# Substitutions in a minibinder against a Leptospira TetR-family regulator

The starting design was a three-helix minibinder of 63 residues, set against a largely helical surface of a putative TetR-family transcriptional regulator from Leptospira. All structures and binding outcomes described here were computed, and none was measured in an experiment.

Target sequence: MKKEPTKLRLLSVSRNLFLRQGYSETGLNQIVDEAKTVKASLYQHFSSKEELGKEVLKLYSDENLNLLKTLMKRNPKPLDFIKAWVRILTREARQSQLFGCGMANFRAQISPVETQIRSEIERIANETIECLTEFLKESIQNGYIKPDVNPSTLAKQLFIVYEGVLQSYRLLDDKKSLDELYKIAENLIPIPE

Starting design: MNDLTWNEQKEYAADILDRMVENGDPGLLEPLDLAMWQFGMDPEQQDEITSMFLDFVDAHDAQ

Here is the predicted structure of the unmutated complex.
């Protein structure tokens, strides 16, 4: 198998370090060492740590949205989708690869002057809520959810539950916290009888 | 950068999954996400590769 291009190695290493130890705690020297390259090569691809952070955030967004959209296509009924989503999160937790919400952890560590990263995190969060909103609109159209529900409001509620569950998992180091996503969603989503 | 046909890109992704099976690796989506980035896959292509991973999970996940 061919070795990954240097830019992808830098992104992959940075993604993993930002998730495991945090954005503020990760220096460029560690990134280049683990990516098996040098600082000059890093600067050829990224003009600053902030630009590298923005690219890592784009990778997070693409990964999360692609996964959610595929799960939604495979599981058009909303509670089936939530169950499938919890299964993936639980799998990541069992493999020690779940670190709470990467965007939330990232946001907690950026400085006030890193306004571009801050704005990007807000955009990605809203994009996730819109992805959920569109799915719930389709669920209503398909008769899987009672029609008197506001899909945008329900999507925001599900996003809040998701974030709370991930934060609880991070704080308590308890994989059973992830099961609350389905349990609470089951109470929030009004399934027709 | 992308000299592979779509079928060759799918084989690349399948080889990633086969290696995970051969090595007893837990199998995470990240190596496939990196391939999607490397080849510049569009959303429909990304969905197909992500579905390959989810099929892998369904077939190999321990209970």
């Amino acid at each position: 198998m061919k070795k990954e291009p240097t830019k992808l190695r830098l992104l992959s290493v940075s993604r993993n370090l930002f998730l495991r130890q945090g954005y503020s705690e990760t220096g460029l020297n560690q990134i280049v060492d683990e990516a098996k390259t040098v600082k000059a090569s890093l600067y050829q691809h990224f003009s600053s740590k902030e630009e590298l952070g923005k690219e890592v955030l784009k990778l997070y967004s693409d990964e999360n949205l692609n996964l959610l959209k595929t799960l939604m296509k495979r599981n058009p009924k909303p509670l089936d989708f939530i169950k499938a989503w919890v299964r993936i999160l639980t799998r990541e937790a069992r493999q020690s690869q779940l670190f709470g919400c990467g965007m939330a952890n990232f946001r907690a560590q950026i400085s006030p002057v890193e306004t571009q990263i801050r704005s990007e995190i807000e955009r990605i969060a809203n994009e996730t809520i819109e992805c959920l909103t569109e799915f719930l609109k389709e669920s209503i159209q398909n008769g899987y959810i009672k029609p008197d529900v506001n899909p945008s409001t329900l999507a925001k509620q599900l996003f809040i539950v998701y974030e709370g569950v991930l934060q609880s998992y991070r704080l308590l180091d308890d994989k059973k916290s992830l099961d609350e996503l389905y349990k609470i969603a089951e109470n929030l989503i009004p399934i027709p009888e | 950068m992308n000299d592979l046909t779509w079928n060759e890109q799918k084989e690349y992704a399948a080889d990633i999954l086969d290696r995970m099976v051969e090595n007893g690796d837990p199998g995470l989506l990240e190596p496939l996400d990196l391939a999607m980035w490397q080849f510049g896959m569009d959303p429909e292509q990304q969905d197909e590769i992500t579905s390959m991973f989810l099929d892998f999970v369904d077939a190999h996940d321990a209970q």

The binder's first helix lay against target Met1, and the following loop reached target Arg91, Gln95 and Gln97. The second helix rested Trp37 on target Leu8, Lys58 and Leu59, with binder Glu30 and Asp33 facing target Arg15 and Glu63. The third helix covered target Leu67, Thr70, Leu71 and Ile88, and its aspartates formed salt bridges with target Lys73, Arg74, Arg87 and Arg91.

Each mutant was made from the running best, initially the starting design, and compared with it.

## 1. Glycine 27 to leucine

Binder Gly27, in the loop before the second helix, made a backbone hydrogen bond to target Arg91. Against the target, the leucine variant was predicted to perform far better than the running best, and the substitution was carried forward.

Leu27 made its backbone hydrogen bond to target Gln95 instead. Binder Pro26 lost its own bond to Arg91 and settled against target Gln97. Farther away, binder Trp37 reached target Lys7, and binder Glu30 lost its salt bridge to target Arg15. Leucine allows fewer backbone conformations than glycine, so it may have steadied the loop in a favorable shape.

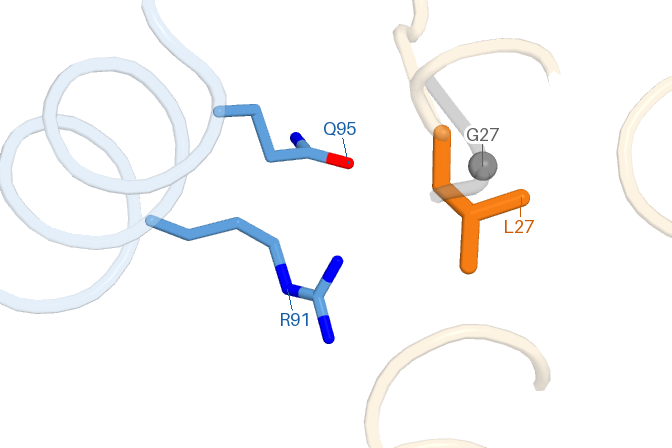
Glycine 27 to leucine, with the old residue in gray, the new side chain in orange, and target Arg91 and Gln95 in blue. The close-ups each come from a single predicted structure, whose polar contacts are dashed; the description keeps to bonds found in a majority of the models.

## 2. Glutamate 30 to serine

Binder Glu30, in the second helix, hydrogen-bonded to target Ser12, leaned on Arg15 and sat near the like charge of Glu63. The computed outcome for serine, relative to the running best, was strongly negative for binding.

The mutant could not be placed reliably on the target. Serine was probably too short to fill the space that glutamate had occupied.

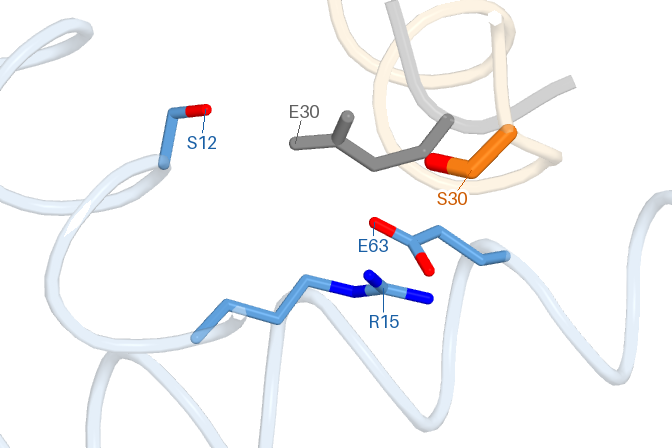
Glutamate 30 to serine, overlaid on the earlier design's pose, with target Ser12, Arg15 and Glu63.

## 3. Leucine 54 to isoleucine

Binder Leu54, in the third helix, nestled against target Leu71, Arg74 and Ile88. In this binder, isoleucine did not appreciably alter predicted binding, and leucine stayed.

Ile54 kept Leu71 and Arg74 but no longer reached Ile88. A hydrophobic side chain of equal size apparently served despite its different branching.

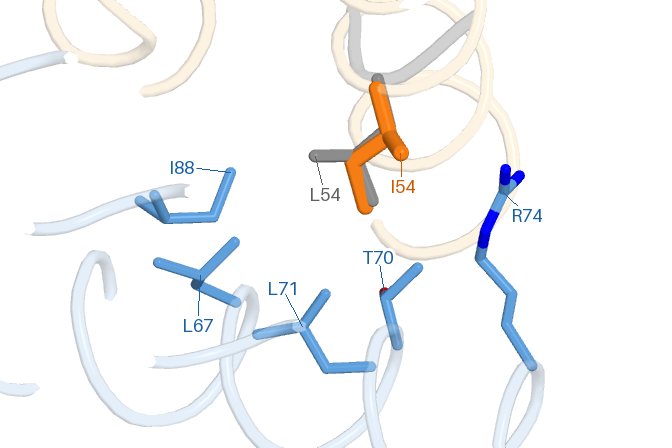
Leucine 54 to isoleucine among target Leu67, Thr70, Leu71, Arg74 and Ile88.

## 4. Valine 57 to tryptophan

Binder Val57, in the third helix, rested against target Arg91. The tryptophan variant was predicted to perform far worse than the running best.

Trp57 touched target Arg87 and Ile88 as well as Arg91. Binder Leu54 lost Ile88, while binder Glu30 regained its salt bridge to target Arg15. The large ring may have crowded the helix against the target, at a cost that its broader contact could not repay.

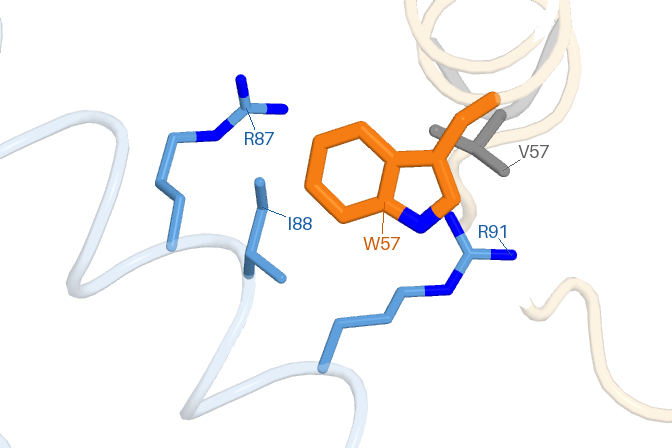
Valine 57 to tryptophan beside target Arg87, Ile88 and Arg91.

## 5. Aspartate 25 to glutamate

Binder Asp25, in the loop after the first helix, had no lasting contact with the target. Computed against the running best, glutamate was flat for binding and was not kept.

Glu25 also stayed clear of the target. Binder Leu27 gained packing and a backbone hydrogen bond with target Arg91, and binder Trp37 lost target Leu11. Exchanging acids outside the interface probably changed little that mattered.

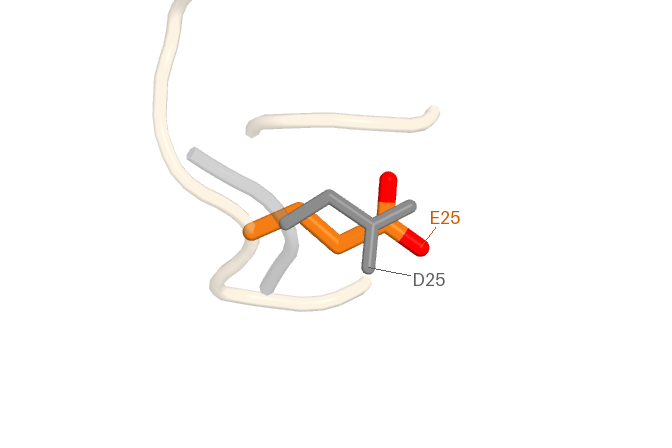
Aspartate 25 to glutamate, with no target residue near enough to be drawn.

## 6. Aspartate 61 to glutamine

Binder Asp61, at the end of the third helix, formed salt bridges with target Arg87 and Arg91. Glutamine sharply reduced predicted binding.

No dependable bound arrangement emerged. Glutamine can form hydrogen bonds but carries no charge, so lost attraction to the arginines was a likely cause.

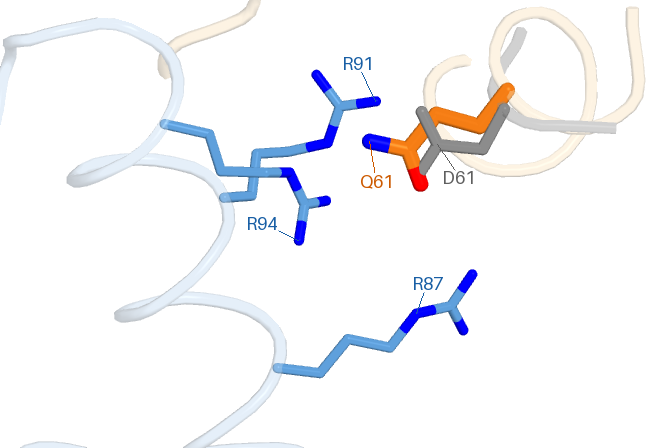
Aspartate 61 to glutamine, overlaid on the earlier design's pose, with target Arg87, Arg91 and Arg94.

## 7. Leucine 28 to proline

Binder Leu28, just ahead of the second helix, lay against target Gln97. In the prediction, the proline variant performed far worse than the running best.

Pro28 made no consistent contact with the target. Proline also restricts the backbone and lacks an amide hydrogen, so it may have strained the loop in addition to giving up Gln97.

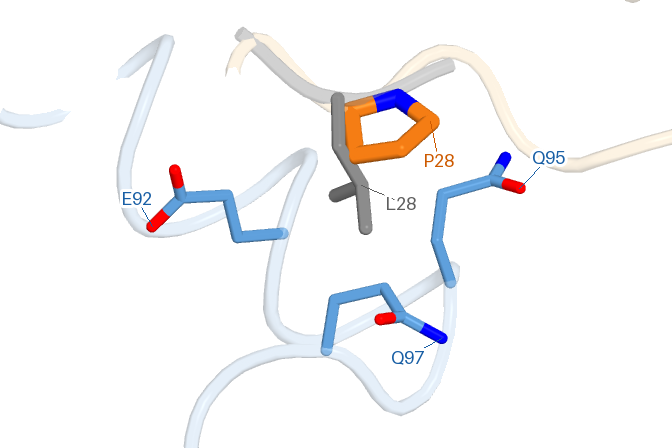
Leucine 28 to proline near target Glu92, Gln95 and Gln97.

## 8. Leucine 54 to tyrosine

Binder Leu54 occupied the patch formed by target Leu71, Arg74 and Ile88. The computed effect of tyrosine, compared with the running best, was strongly negative for binding.

The mutant's position on the target was uncertain. Since isoleucine had been tolerated, the patch probably suited a medium aliphatic side chain and could not accommodate a long ring with a polar tip.

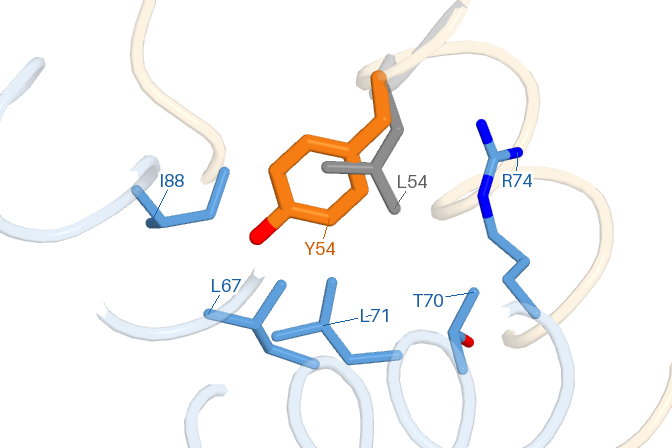
Leucine 54 to tyrosine, overlaid on the earlier design's pose, with target Leu71, Arg74, Ile88 and their neighbors.

## 9. Tryptophan 37 to phenylalanine

Binder Trp37, in the second helix, covered target Lys7, Leu8, Leu11 and Leu59. In this binder, phenylalanine left predicted binding about the same, and tryptophan was retained.

Phe37 lost Lys7 but kept the leucines. The smaller aromatic ring apparently supplied the hydrophobic cover that this patch needed.

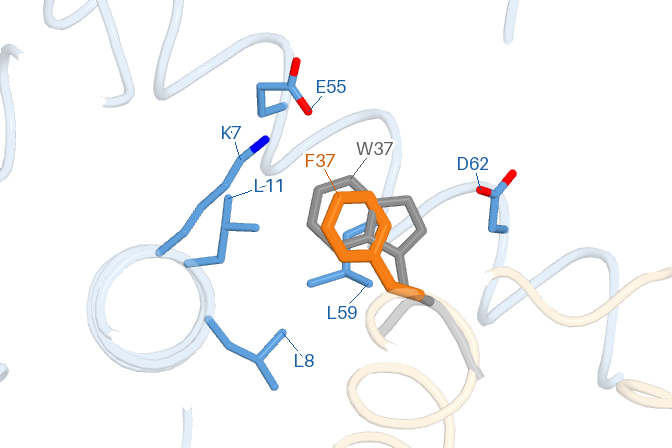
Tryptophan 37 to phenylalanine with target Lys7, Leu8, Leu11, Glu55, Leu59 and Asp62.

## 10. Arginine 19 to tyrosine

Binder Arg19, in the first helix, lay alongside target Met1. The tyrosine variant was predicted to perform worse than the running best.

Tyr19 had no stable contact with the target. Its rigid ring may have been less able than arginine's long, flexible chain to follow the target's N-terminus.

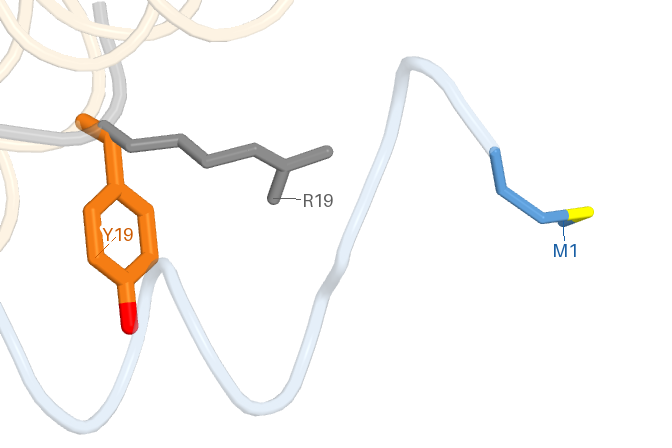
Arginine 19 to tyrosine near target Met1.

## 11. Arginine 19 to valine

The same binder arginine, which touched target Met1, was next replaced by valine. Against the running best, the computed outcome was negative for binding.

Val19 likewise failed to hold Met1. With both a ring and a short branched group faring worse, reach and flexibility seemed useful here, although both substitutions also removed a positive charge.

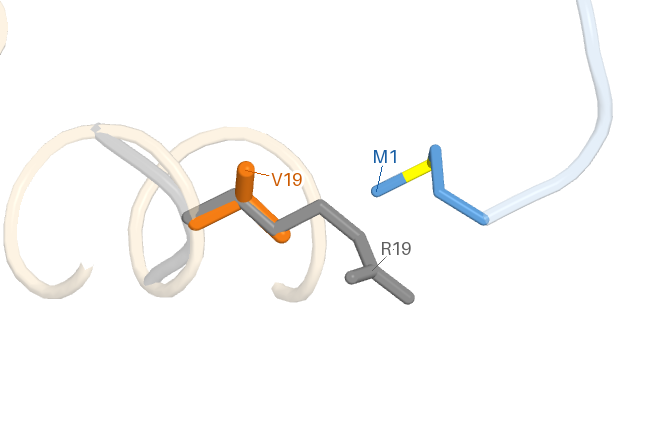
Arginine 19 to valine near target Met1.

## 12. Aspartate 58 to asparagine

Binder Asp58, in the third helix, formed a salt bridge with target Arg87. Asparagine greatly reduced modelled binding.

The prediction gave no trustworthy placement for this mutant. Asparagine has nearly the shape of aspartate, which pointed to the negative charge as the important feature beside the target's arginines.

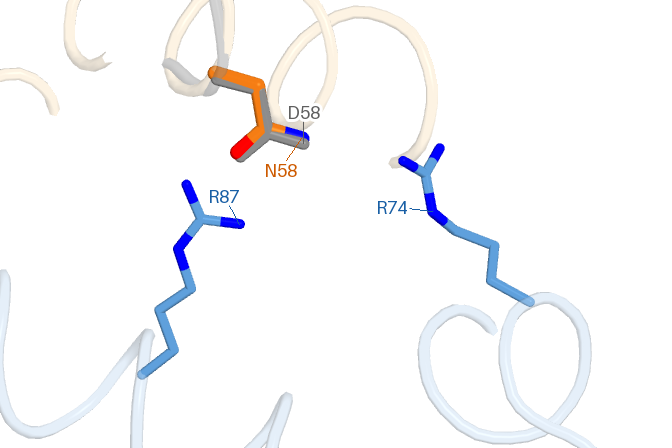
Aspartate 58 to asparagine, overlaid on the earlier design's pose, with target Arg74 and Arg87.

## 13. Glutamine 38 to tyrosine

Binder Gln38, in the second helix, touched target Leu8. The tyrosine variant was predicted to perform on par with the running best and was not carried forward.

Tyr38 kept Leu8 and added target Pro5. There appeared to be room for a ring here, but little to gain from one.

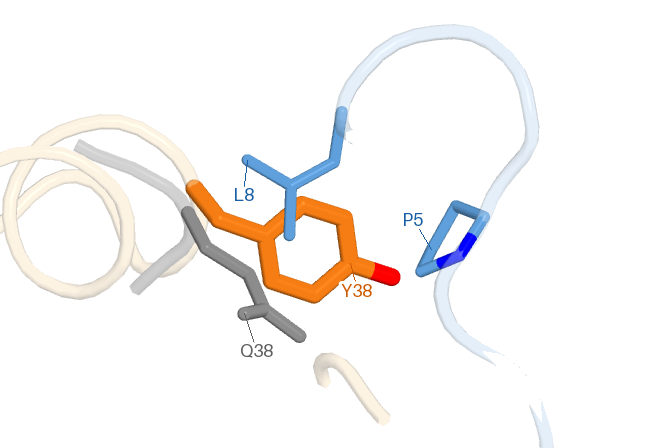
Glutamine 38 to tyrosine beside target Pro5 and Leu8.

## 14. Aspartate 47 to serine

Binder Asp47, early in the third helix, made a hydrogen bond to target Thr70 and a salt bridge with Lys73. The computed outcome for serine was flat for binding, leaving the running best unchanged.

Ser47 preserved the hydrogen bond without the salt bridge, and binder Leu27 came against target Arg91. This charge pair seemed to matter much less than those of binder Asp58 and Asp61.

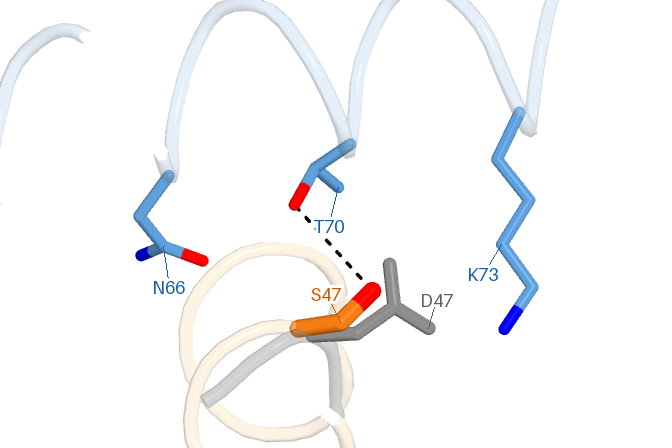
Aspartate 47 to serine with target Asn66, Thr70 and Lys73.

## 15. Glutamine 46 to leucine

Binder Gln46, in the third helix, only grazed target Asn66. In this binder, leucine strongly reduced predicted binding.

Leu46 sat against Asn66, while binder Glu30 gained a salt bridge with target Arg15 and contact with target Glu63. These contacts did not explain so large a loss, though leucine may have been a poor partner for the polar asparagine.

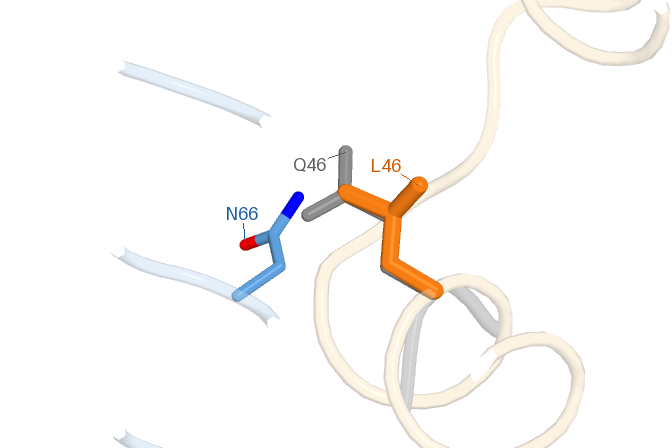
Glutamine 46 to leucine beside target Asn66.

## 16. Aspartate 33 to valine

Binder Asp33, in the second helix, lay against target Glu63, with their negative charges close together. The valine variant was predicted to perform far better than the running best, and the substitution was carried forward alongside Leu27.

Val33 fitted against target Leu59, Asp62 and Glu63. Binder Tyr12 and Asp15 gained contact with target Met1, and binder Leu29 with Glu63, while binder Trp37 and Leu54 lost target Lys7 and Ile88, respectively. Valine probably helped both by removing charge repulsion and by offering a nonpolar surface to Leu59.

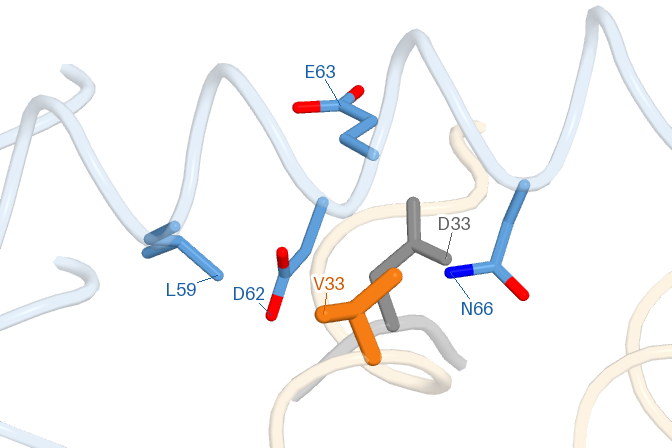
Aspartate 33 to valine among target Leu59, Asp62, Glu63 and Asn66.

## 17. Glutamate 30 to leucine

With Val33 in place, binder Glu30 hydrogen-bonded to target Ser12 and touched Ser12, Arg15, Leu59 and Glu63. Computed against the running best, leucine was flat for binding and was not kept.

Leu30 retained all of those partners except Ser12. Binder Asp58 gained a salt bridge with target Arg74, while binder Leu29, Leu34 and Thr50 lost target Glu63, Ser12 and Leu67, respectively. The contrast with serine suggested that bulk mattered more than charge here, although serine had been tested before Val33 was present.

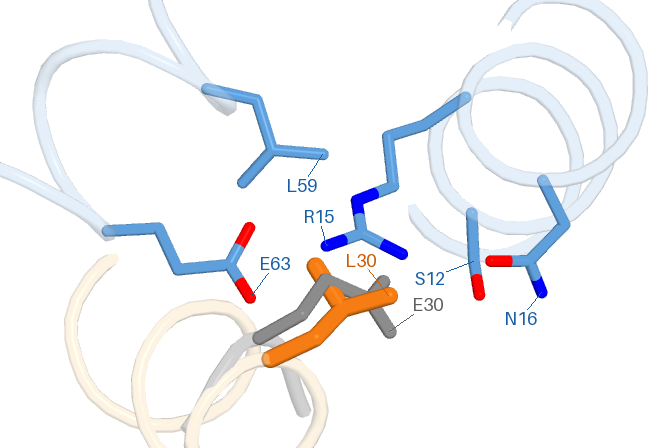
Glutamate 30 to leucine with target Ser12, Arg15, Asn16, Leu59 and Glu63.

## The overall best design

The best design combined glycine 27 to leucine with aspartate 33 to valine. It was predicted to bind far better than the starting design, and its interface was modelled with confidence.

Final design: MNDLTWNEQKEYAADILDRMVENGDPLLLEPLVLAMWQFGMDPEQQDEITSMFLDFVDAHDAQ

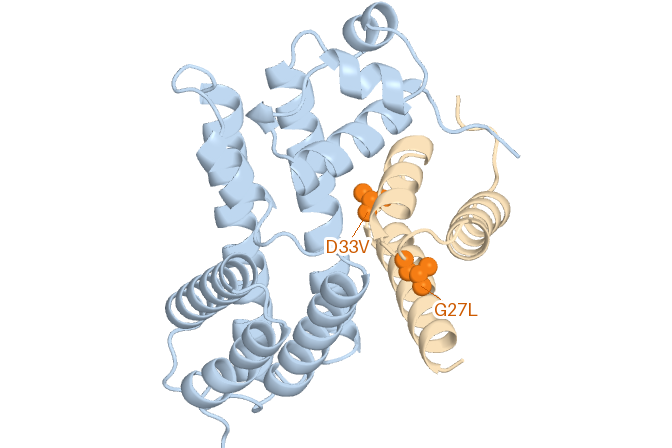
The whole final complex, with the target in pale blue, the binder in pale orange, and binder Leu27 and Val33 as orange spheres.

## What this target wants from a binder

Along the binder's second helix, the predictions favored nonpolar cover around target Leu8, Leu11 and Leu59. That meant valine rather than an acid at position 33, facing target Asp62 and Glu63, and either tryptophan or phenylalanine at 37. Position 30 accepted a side chain the size of glutamate or leucine. In the preceding loop, leucine was favored at both 27 and 28.

Along the third helix, the predictions favored leucine or isoleucine at 54, compact valine at 57, and negative charges at 58 and 61 near the target's arginines. They also preferred glutamine at 46 and, in the first helix, arginine at 19. The case for positions 19, 46, 58 and 61 rested on the mutants, since none showed a steady contact in the final complex. Positions 25, 38 and 47 tolerated the substitutions tried.

The choices to avoid, by these predictions, were large rings at binder positions 54 and 57, neutral amides at 58 and 61, glycine at 27, proline at 28, serine at 30, leucine at 46, tyrosine or valine at 19, and aspartate at 33 against the target's own acidic residues.